# Worked Problems in Antibody Design Against ALG13 from *Cacopsylla melanoneura*

The target is the UDP-N-acetylglucosamine transferase subunit ALG13, possibly one domain of it, and the binder is an antibody Fv made of a VH and a VL chain.

Target sequence: MKIERGATPLFACNLQPWYLKKKTHEIKDFKMALSQVLVTVGTTNFDDLIDKTQSDEVLQILKSKGCKKLIIQFGNGQIEPHVKHNSDDFTVDSYDYKSSLADDIKSSDLVISHAGAGTSLEVLEAGKLLVTVVNESLMDNHQLELAKKFYEQGYSLYCVPNDLPVTLKSLTPTKIKQLKPFPPSSTYKFNDYLENVLGFSQIK

Starting design, VH and VL: VH: EVQLQQSGAELVRAGSSVKMSCKASGYTFTDYYSNWVKQRPGQGLEWIGYIRSDNGFTKYNEKFKGKTTLTVDKSSSTAYMQLRSLTSEDSAVYFCARRPAKTTSPGLDYWGQGTTLTVSS VL: DIQMTQTTSSLSASLGDRVTISCRASQDIKDVLNWYQQKPDGTVSLLIYYADELHSGVPSRFSGSGSGTDYSLTISNLEQEDIATYFCQQHYFGPLTFGGGTKLEIK

Predicted structure:
Amino acid sequence: MKIERGATPLFACNLQPWYLKKKTHEIKDFKMALSQVLVTVGTTNFDDLIDKTQSDEVLQILKSKGCKKLIIQFGNGQIEPHVKHNSDDFTVDSYDYKSSLADDIKSSDLVISHAGAGTSLEVLEAGKLLVTVVNESLMDNHQLELAKKFYEQGYSLYCVPNDLPVTLKSLTPTKIKQLKPFPPSSTYKFNDYLENVLGFSQIK
Amino acid sequence: EVQLQQSGAELVRAGSSVKMSCKASGYTFTDYYSNWVKQRPGQGLEWIGYIRSDNGFTKYNEKFKGKTTLTVDKSSSTAYMQLRSLTSEDSAVYFCARRPAKTTSPGLDYWGQGTTLTVSS
Amino acid sequence: DIQMTQTTSSLSASLGDRVTISCRASQDIKDVLNWYQQKPDGTVSLLIYYADELHSGVPSRFSGSGSGTDYSLTISNLEQEDIATYFCQQHYFGPLTFGGGTKLEIK
């Protein structure tokens, strides 16, 4: 089923690339420091992402991007993060659940998330840089469809766990400037957006 | 000084239930998870599970899921473990032990003195 | 479950000796390996975390080493108070699992 409804006017109106706002008055202060990074898996079991996140390779990439604080929300998985790389210049915190992710999303520069629709939209609506990681062990890949659509529309990147290092390395200043801001939530209804992106139709 | 004071020894009949306690002092109770560990003679140590002191979330070793219930009382800084449907296999020493909620130290850094449970037929 | 194996269940040594206790995991546990001491009165204490980090207040004669699947606890200059059973424990992958213990006795 095609999603040809009106060039998706909810998605097009009032959009401004976030990189244009930076260009006008922050060129001197433009730093590609991802000072705080959140990794989240929601309530899922995604041990592969948790394990990859705490690897020396990923931690070094995050440090090279200016990361000072990494928060790992590990959900219902069996791997609990235990990272030795705590210092005055770099800390790792973790937890299984909080009542809300909102404060951690708001304080982060980058969110690395499982490809859950609710979490992905929450991050994008907060105007935060998003990398979604697809769990290949899932039988139904609606998460992959959503992650691909966000990528095709220029909102975020996605990968599988083994590709996380290369995906993080690709977050250069040029690449980040090319990403589009997500439309404000006041200009659309959540369910209508998901139906358009995933190709579902309410009309029947 | 950090202390985990466990309730006294129990002698109970098979088929019944028991609830034991672990009272914490000398630290901020909600900054730690309460872990429980079983030690049978000659069997070593088995991890039962943990409970978060701040919100009551539990994670159990699958082997003990149906056998145990972990609870906390924040106002008294006390963790509880209930064992149900007791058999002779439940006769053991049960320890509570804390782990920091933060990931900077993965160890069970302080342990209670243990509660001896004897299940009679 | 990750199995933790301490093949030596009992070990005798003299005061002042250097003693090494071995622990093997059934798979790579990424150095998330802890060592505990259980005194004869039943008191349990953390000695080492992250394979080689000394817990606060533990004497420097205790040290840990190893990586991957093979880990060791070393006690240099053995003292009377070191009579205990020593357990390794992994916290990499749930459930947490312990080795069977190594009982250390003084000759």

Residues are numbered sequentially along each chain as shown. Every structure here is a model, and every change in binding is computed, not measured.

The site is mostly loop, the target's F74 to K84 plus N86, D96 and Y97, flanked by the strand residues V92 to Y95 and the helix residues D47, D51 and Q54. It mixes acids (D51, E80, D96), a base (K84), a histidine (H82), greasy patches (I79, V83) and exposed backbone around G77 and Q78. In the starting model, VH covers the D96 side: VH Y50 and R52 both engage D96, F57 packs on D96 and Y97, K59 reaches the backbone of G77, and R99 pairs with E80. VL covers the other side: Y50 lies on H82, V83 and K84, D52 pairs with K84, H91 meets E80 and H82, Y92 meets D51 and I79, and F93 and G94 sit along Q78 and I79.

Each problem changes the best design so far, called the incumbent. At first this is the starting design.

1. Q: VL F93, in CDR-L3, packs on the target's Q78 and I79. What does the mutation F93→N do?
A: The design is predicted to bind more weakly, so the incumbent stays. The model gives no reliable placement for N93, so its new contacts can't be read. A likely reason is that a small polar amide is a poor substitute for a large aromatic ring beside the greasy I79.

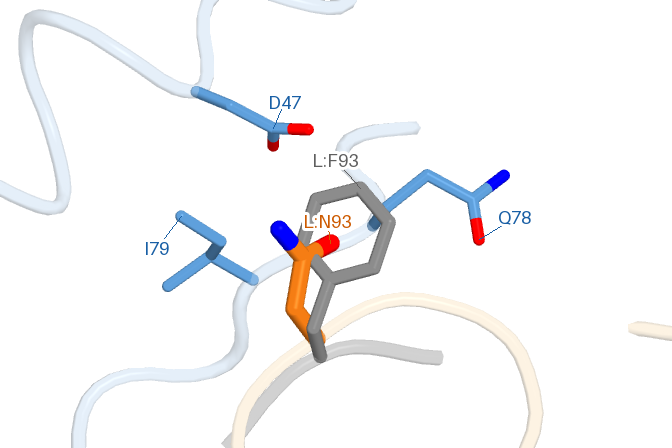
Close-up of VL F93→N, with the old side chain in gray, the new one in orange and the target's D47, Q78 and I79 in blue. Only one of the repeated predictions is pictured each time, with dashes for its possible hydrogen bonds; some don't hold up in repeat predictions, and the text doesn't count them.

2. Q: The same position can keep a ring but make it more polar. How does VL F93→H fare?
A: The predicted effect is negative, and the incumbent is kept. H93 still packs on the target's Q78 and I79, as F93 does, so the list of contacts doesn't account for the loss. Histidine's more polar ring may simply suit I79 less well than phenylalanine's.

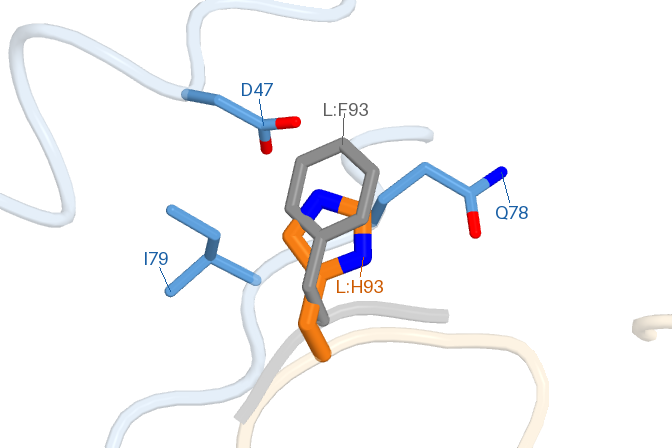
Close-up of VL F93→H with the target's D47, Q78 and I79.

3. Q: VH Y50, in CDR-H2, hydrogen-bonds to the target's D96, while VH A101, in CDR-H3, makes only slight contact with S94. What follows from the pair Y50→F/A101→V?
A: Predicted binding is about the same, and the incumbent stands. F50 has no hydroxyl and no lasting contact with the target, and V101 touches S94 as lightly as A101 did. Elsewhere, VH Y33 gains a hydrogen bond to D96 while VH F57 loses its packing on Y97. The new bond to D96 may offset the lost one, though with two mutations made together neither effect can be separated.

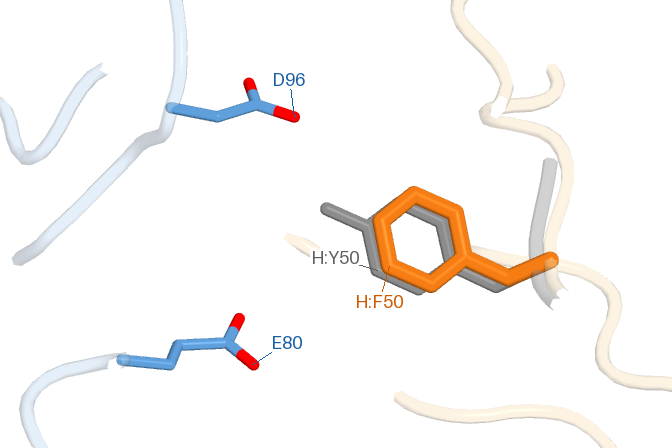
Close-up of VH Y50→F with the target's E80 and D96.

4. Q: VH K59, in CDR-H2, extends a long side chain that hydrogen-bonds to the backbone of the target's G77. What if it is cut short, K59→A?
A: This design is predicted to bind far more weakly, and the incumbent remains. The model can't settle on a pose for A59. Alanine's side chain has no group able to form a hydrogen bond, so losing the link to G77 probably contributes.

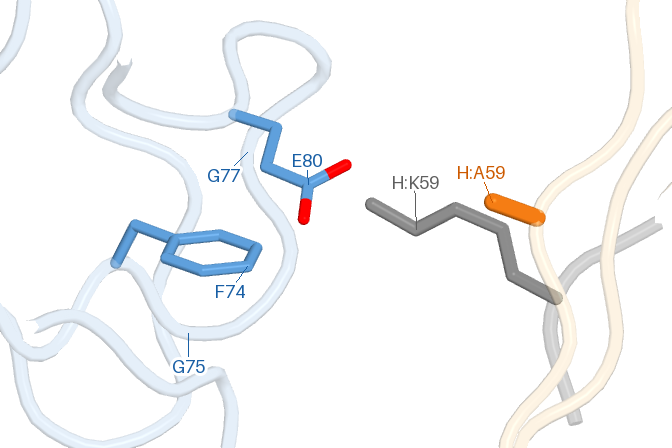
Close-up of VH K59→A with the target's F74, G75, G77 and E80.

5. Q: VL Y92, in CDR-L3, hydrogen-bonds to the target's D51 and packs on I79. What happens with Y92→D?
A: Predicted binding drops sharply, and the incumbent is unchanged. D92 has no dependable pose. The mutation removes the ring and sets a negative charge near the acidic D51, where repulsion is a plausible cost.

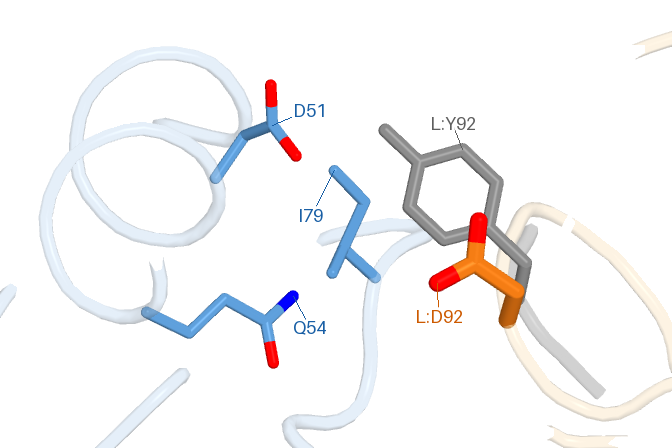
Close-up of VL Y92→D with the target's D51, Q54 and I79.

6. Q: VL Y92→F keeps the ring and removes only the hydroxyl. Is the ring enough?
A: Apparently not: the predicted effect is strongly negative, and the incumbent holds its place. F92 isn't confidently placed either. Since phenylalanine differs from tyrosine only by the hydroxyl, the lost hydrogen bond to the target's D51 is the likeliest reason.

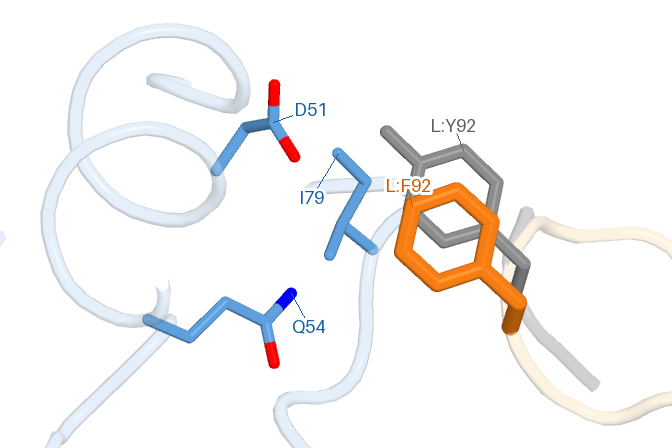
Close-up of VL Y92→F with the target's D51, Q54 and I79.

7. Q: VL G94, in CDR-L3, pairs backbone to backbone with the target's Q78. What does G94→P do?
A: It is predicted to bind much more weakly, so the incumbent carries on. P94 has no trustworthy pose. Within a chain, proline has no backbone N–H and is far more rigid than glycine, which probably disturbs this backbone pairing.

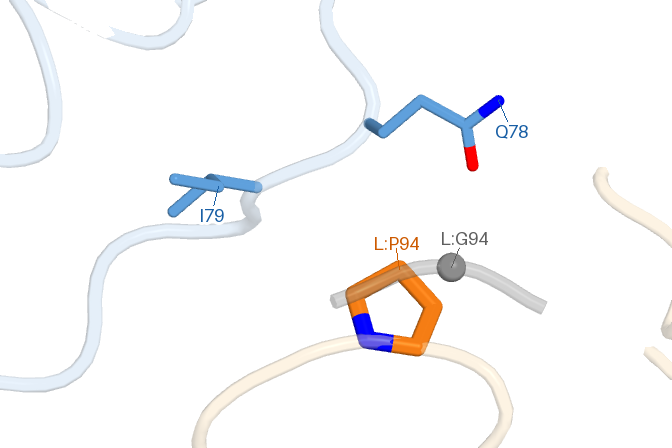
Close-up of VL G94→P with the target's Q78 and I79.

8. Q: Back at VL Y92, which touches the target's D51 and I79, what does a greasy, non-aromatic side chain do, as in Y92→I?
A: The model predicts a large loss of binding, and the incumbent is retained. No confident placement of I92 emerges. Isoleucine could suit I79, but it can't hydrogen-bond to D51 through its side chain, which fits the result for phenylalanine here.

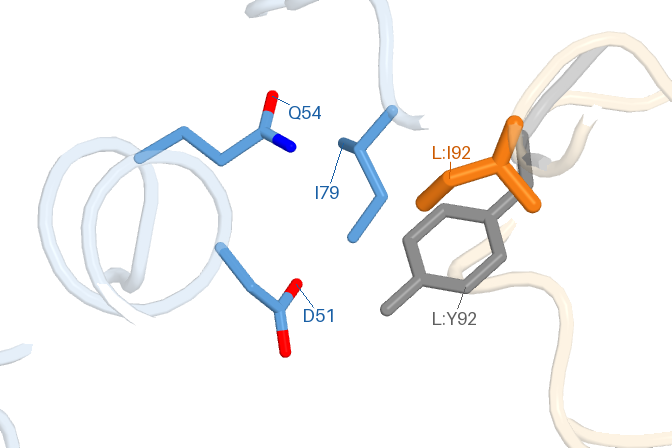
Close-up of VL Y92→I, laid onto the earlier design's pose, with the target's D51, Q54 and I79.

9. Q: VL Y92→E brings a longer acid than aspartate to the same spot. Does the extra length change the result?
A: No; predicted binding is again far weaker, and the incumbent stays. E92 lacks a confident pose. As with aspartate, the tyrosine's contacts are given up and a negative charge is brought close to the target's D51.

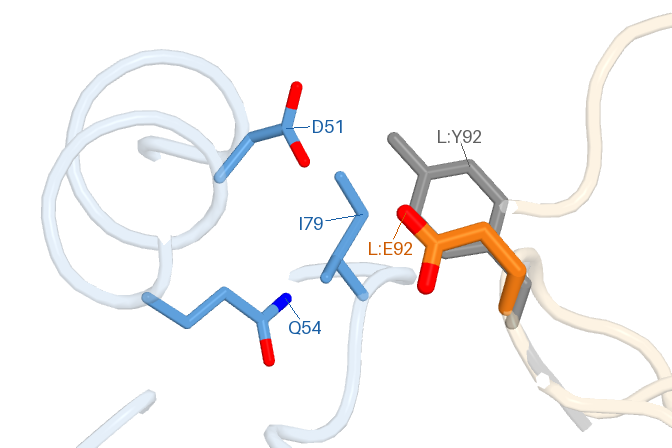
Close-up of VL Y92→E, laid onto the earlier design's pose, with the target's D51, Q54 and I79.

10. Q: VH P106, in CDR-H3, packs on the target's H82. VL Y50, in CDR-L2, packs on H82, V83 and K84 and hydrogen-bonds to the backbone of V83. What does VH P106→L with VL Y50→D do?
A: There is little predicted change, and the incumbent is kept. L106 finds no stable contact. D50 hydrogen-bonds to H82 and packs on H82 and K84 but loses V83, and VL H91 no longer packs on H82. An acid near the basic K84 may make up for some lost aromatic surface, but the pair doesn't show each mutation's share.

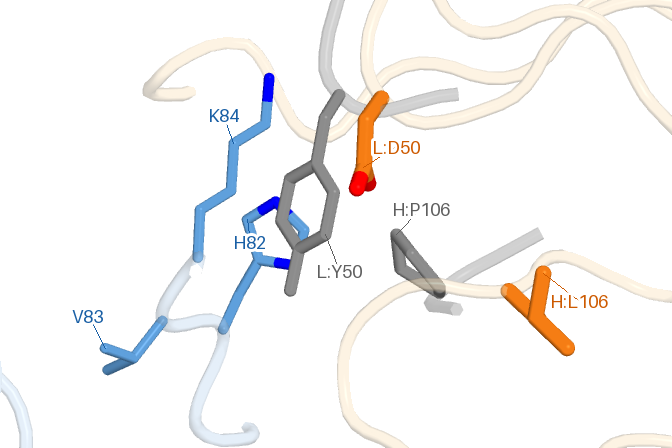
Close-up of VL Y50→D and VH P106→L with the target's H82, V83 and K84.

11. Q: What if VL Y50 instead becomes a larger aromatic, Y50→W?
A: This design is predicted to bind more tightly and becomes the new incumbent. W50 still packs on the target's H82, V83 and K84, though the hydrogen bond to V83's backbone is gone. Meanwhile VH T103 gains a backbone-to-backbone bond with V83 and packing on V92 and D93. Tryptophan's broader aromatic surface probably suits this patch.

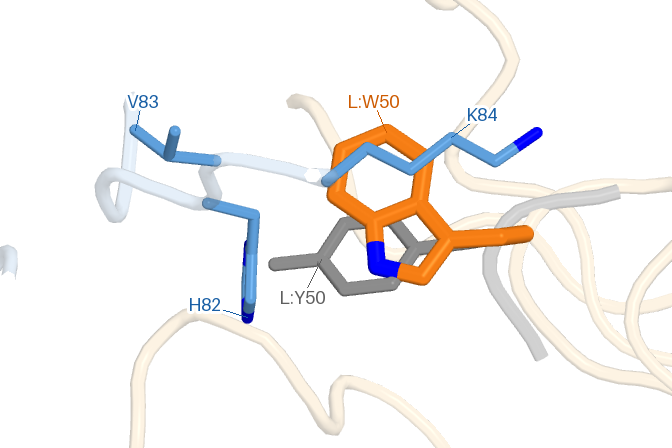
Close-up of VL Y50→W with the target's H82, V83 and K84.

12. Q: VH S105, in CDR-H3, has no lasting contact with the target. What does the longer S105→Q do?
A: The predicted effect is negative, so the design with W50 remains the incumbent. Q105 makes no steady contact either. The recorded losses lie elsewhere: VH T103 no longer packs on the target's P81, and VL K30 loses a salt bridge with D51. The larger side chain may disturb its surroundings, but the contacts don't show how.

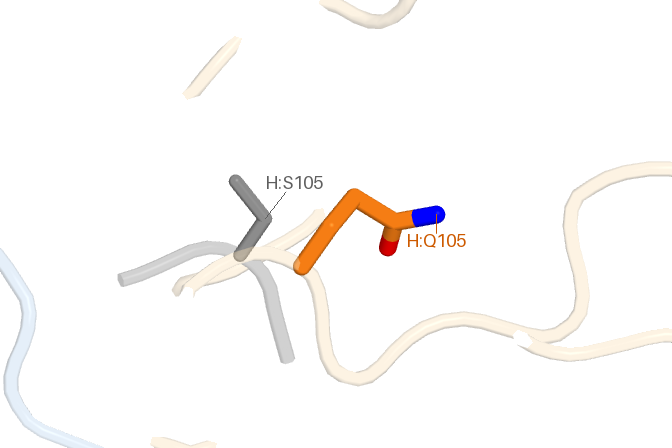
Close-up of VH S105→Q, where no target residue is close enough to be drawn.

13. Q: VH T104, in CDR-H3, packs on the target's K84 and N86, and VL F93 on Q78 and I79. What comes of VH T104→N with VL F93→L?
A: Weaker binding is predicted, and the incumbent is not replaced. N104 leaves K84 and N86 to hydrogen-bond to and pack on H85, L93 keeps both of F93's contacts, and VH Y50 gains a hydrogen bond to E80. New polar contacts evidently don't guarantee a gain. Leucine's lack of an aromatic ring may matter, but the two mutations can't be told apart.

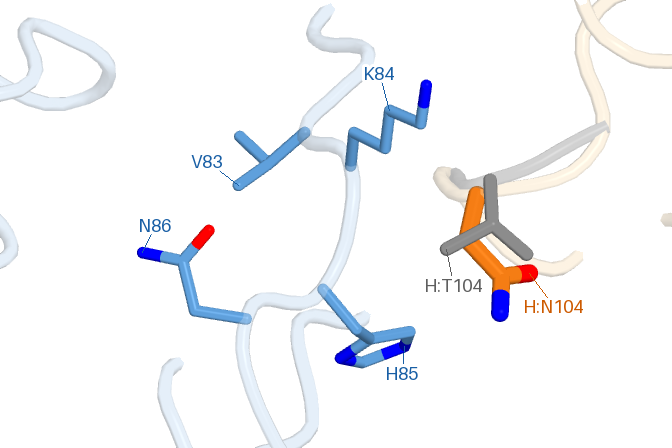
Close-up of VH T104→N with the target's V83, K84, H85 and N86.

14. Q: VH R99, in CDR-H3, forms a salt bridge with the target's E80. What if the charge stays but the side chain changes, R99→K?
A: The model predicts tighter binding, and this design is the new incumbent. K99 now hydrogen-bonds to and packs on H82, while the salt bridge with E80 is absent from this model. Lysine's slimmer end may fit better between these neighbors, though the contacts alone don't prove it.

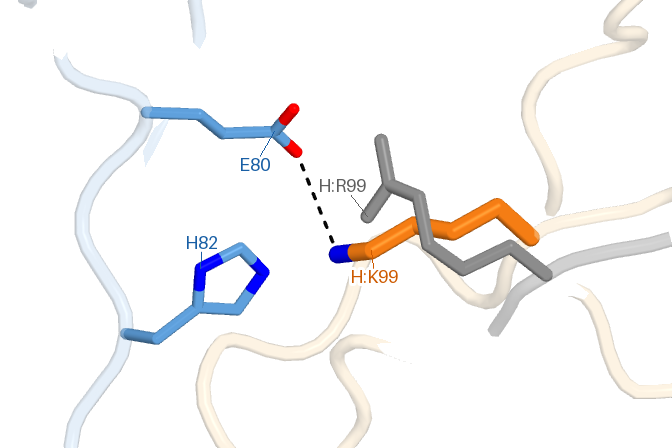
Close-up of VH R99→K with the target's E80 and H82.

15. Q: VH R52, in CDR-H2, packs on the target's Y95 and forms a salt bridge with D96, while VH K102, in CDR-H3, has no steady contact. What does R52→N/K102→N do?
A: The predicted effect is positive, and the design becomes the incumbent. N52 hydrogen-bonds to and packs on D96, and N102 lightly touches E80, P81, H82 and S94. VH Y50 regains its hydrogen bond to D96, Y33 packs on E80 and F57 on N76, while VL K30 loses its salt bridge with D51. Compact polar side chains may let neighbors settle closer, but the credit belongs to the pair.

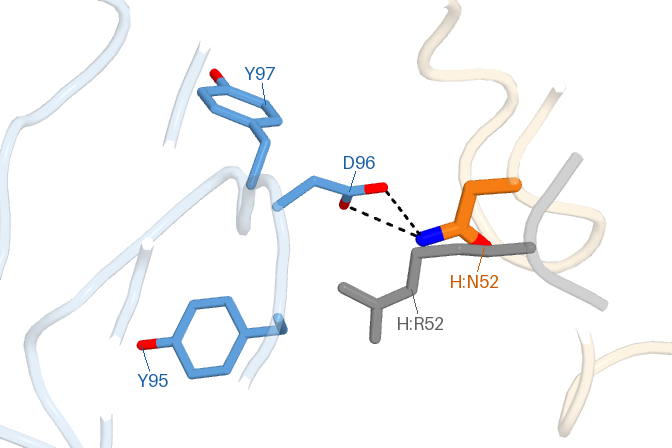
Close-up of VH R52→N with the target's Y95, D96 and Y97.

The last incumbent is the overall best. It carries VL Y50→W and VH R99→K/R52→N/K102→N, and is predicted to bind far more tightly than the starting design.

Final design, VH and VL: VH: EVQLQQSGAELVRAGSSVKMSCKASGYTFTDYYSNWVKQRPGQGLEWIGYINSDNGFTKYNEKFKGKTTLTVDKSSSTAYMQLRSLTSEDSAVYFCARKPANTTSPGLDYWGQGTTLTVSS VL: DIQMTQTTSSLSASLGDRVTISCRASQDIKDVLNWYQQKPDGTVSLLIYWADELHSGVPSRFSGSGSGTDYSLTISNLEQEDIATYFCQQHYFGPLTFGGGTKLEIK

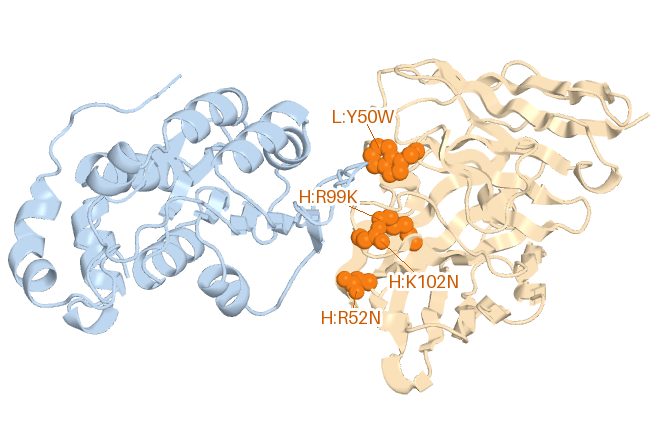
The whole final complex, with the target in pale blue, the binder in pale orange and the side chains that differ from the start as orange spheres.

What does this target want from a binder? At VL 92, the predictions favor tyrosine: aspartate, glutamate, phenylalanine and isoleucine all fare far worse, which points to a ring with a hydroxyl facing D51. At VL 93 they favor phenylalanine over asparagine and histidine; leucine also loses, but only alongside another mutation. VL 94 should stay glycine rather than proline, to keep its backbone pairing with Q78.

Over H82, V83 and K84, a broad aromatic at VL 50 is favored, with tryptophan ahead of tyrosine. Beside it, VL D52 supplies a negative charge for K84. On VH, position 59 needs a long side chain that can hydrogen-bond; in the final model K59 reaches the backbone of both G75 and G77. Position 99 favors lysine over arginine, and there K99 meets both E80 and H82.

Around D96, compact polar groups work well in the final model, where VH Y50, N52 and N55 all hydrogen-bond to it. The case for N52 is less certain, because it arrived together with N102. The main things to avoid are acids next to D51, stiffening the loop at VL 94, shortening VH K59, and adding bulk at VH 105, where glutamine gains no contact and predicted binding weakens.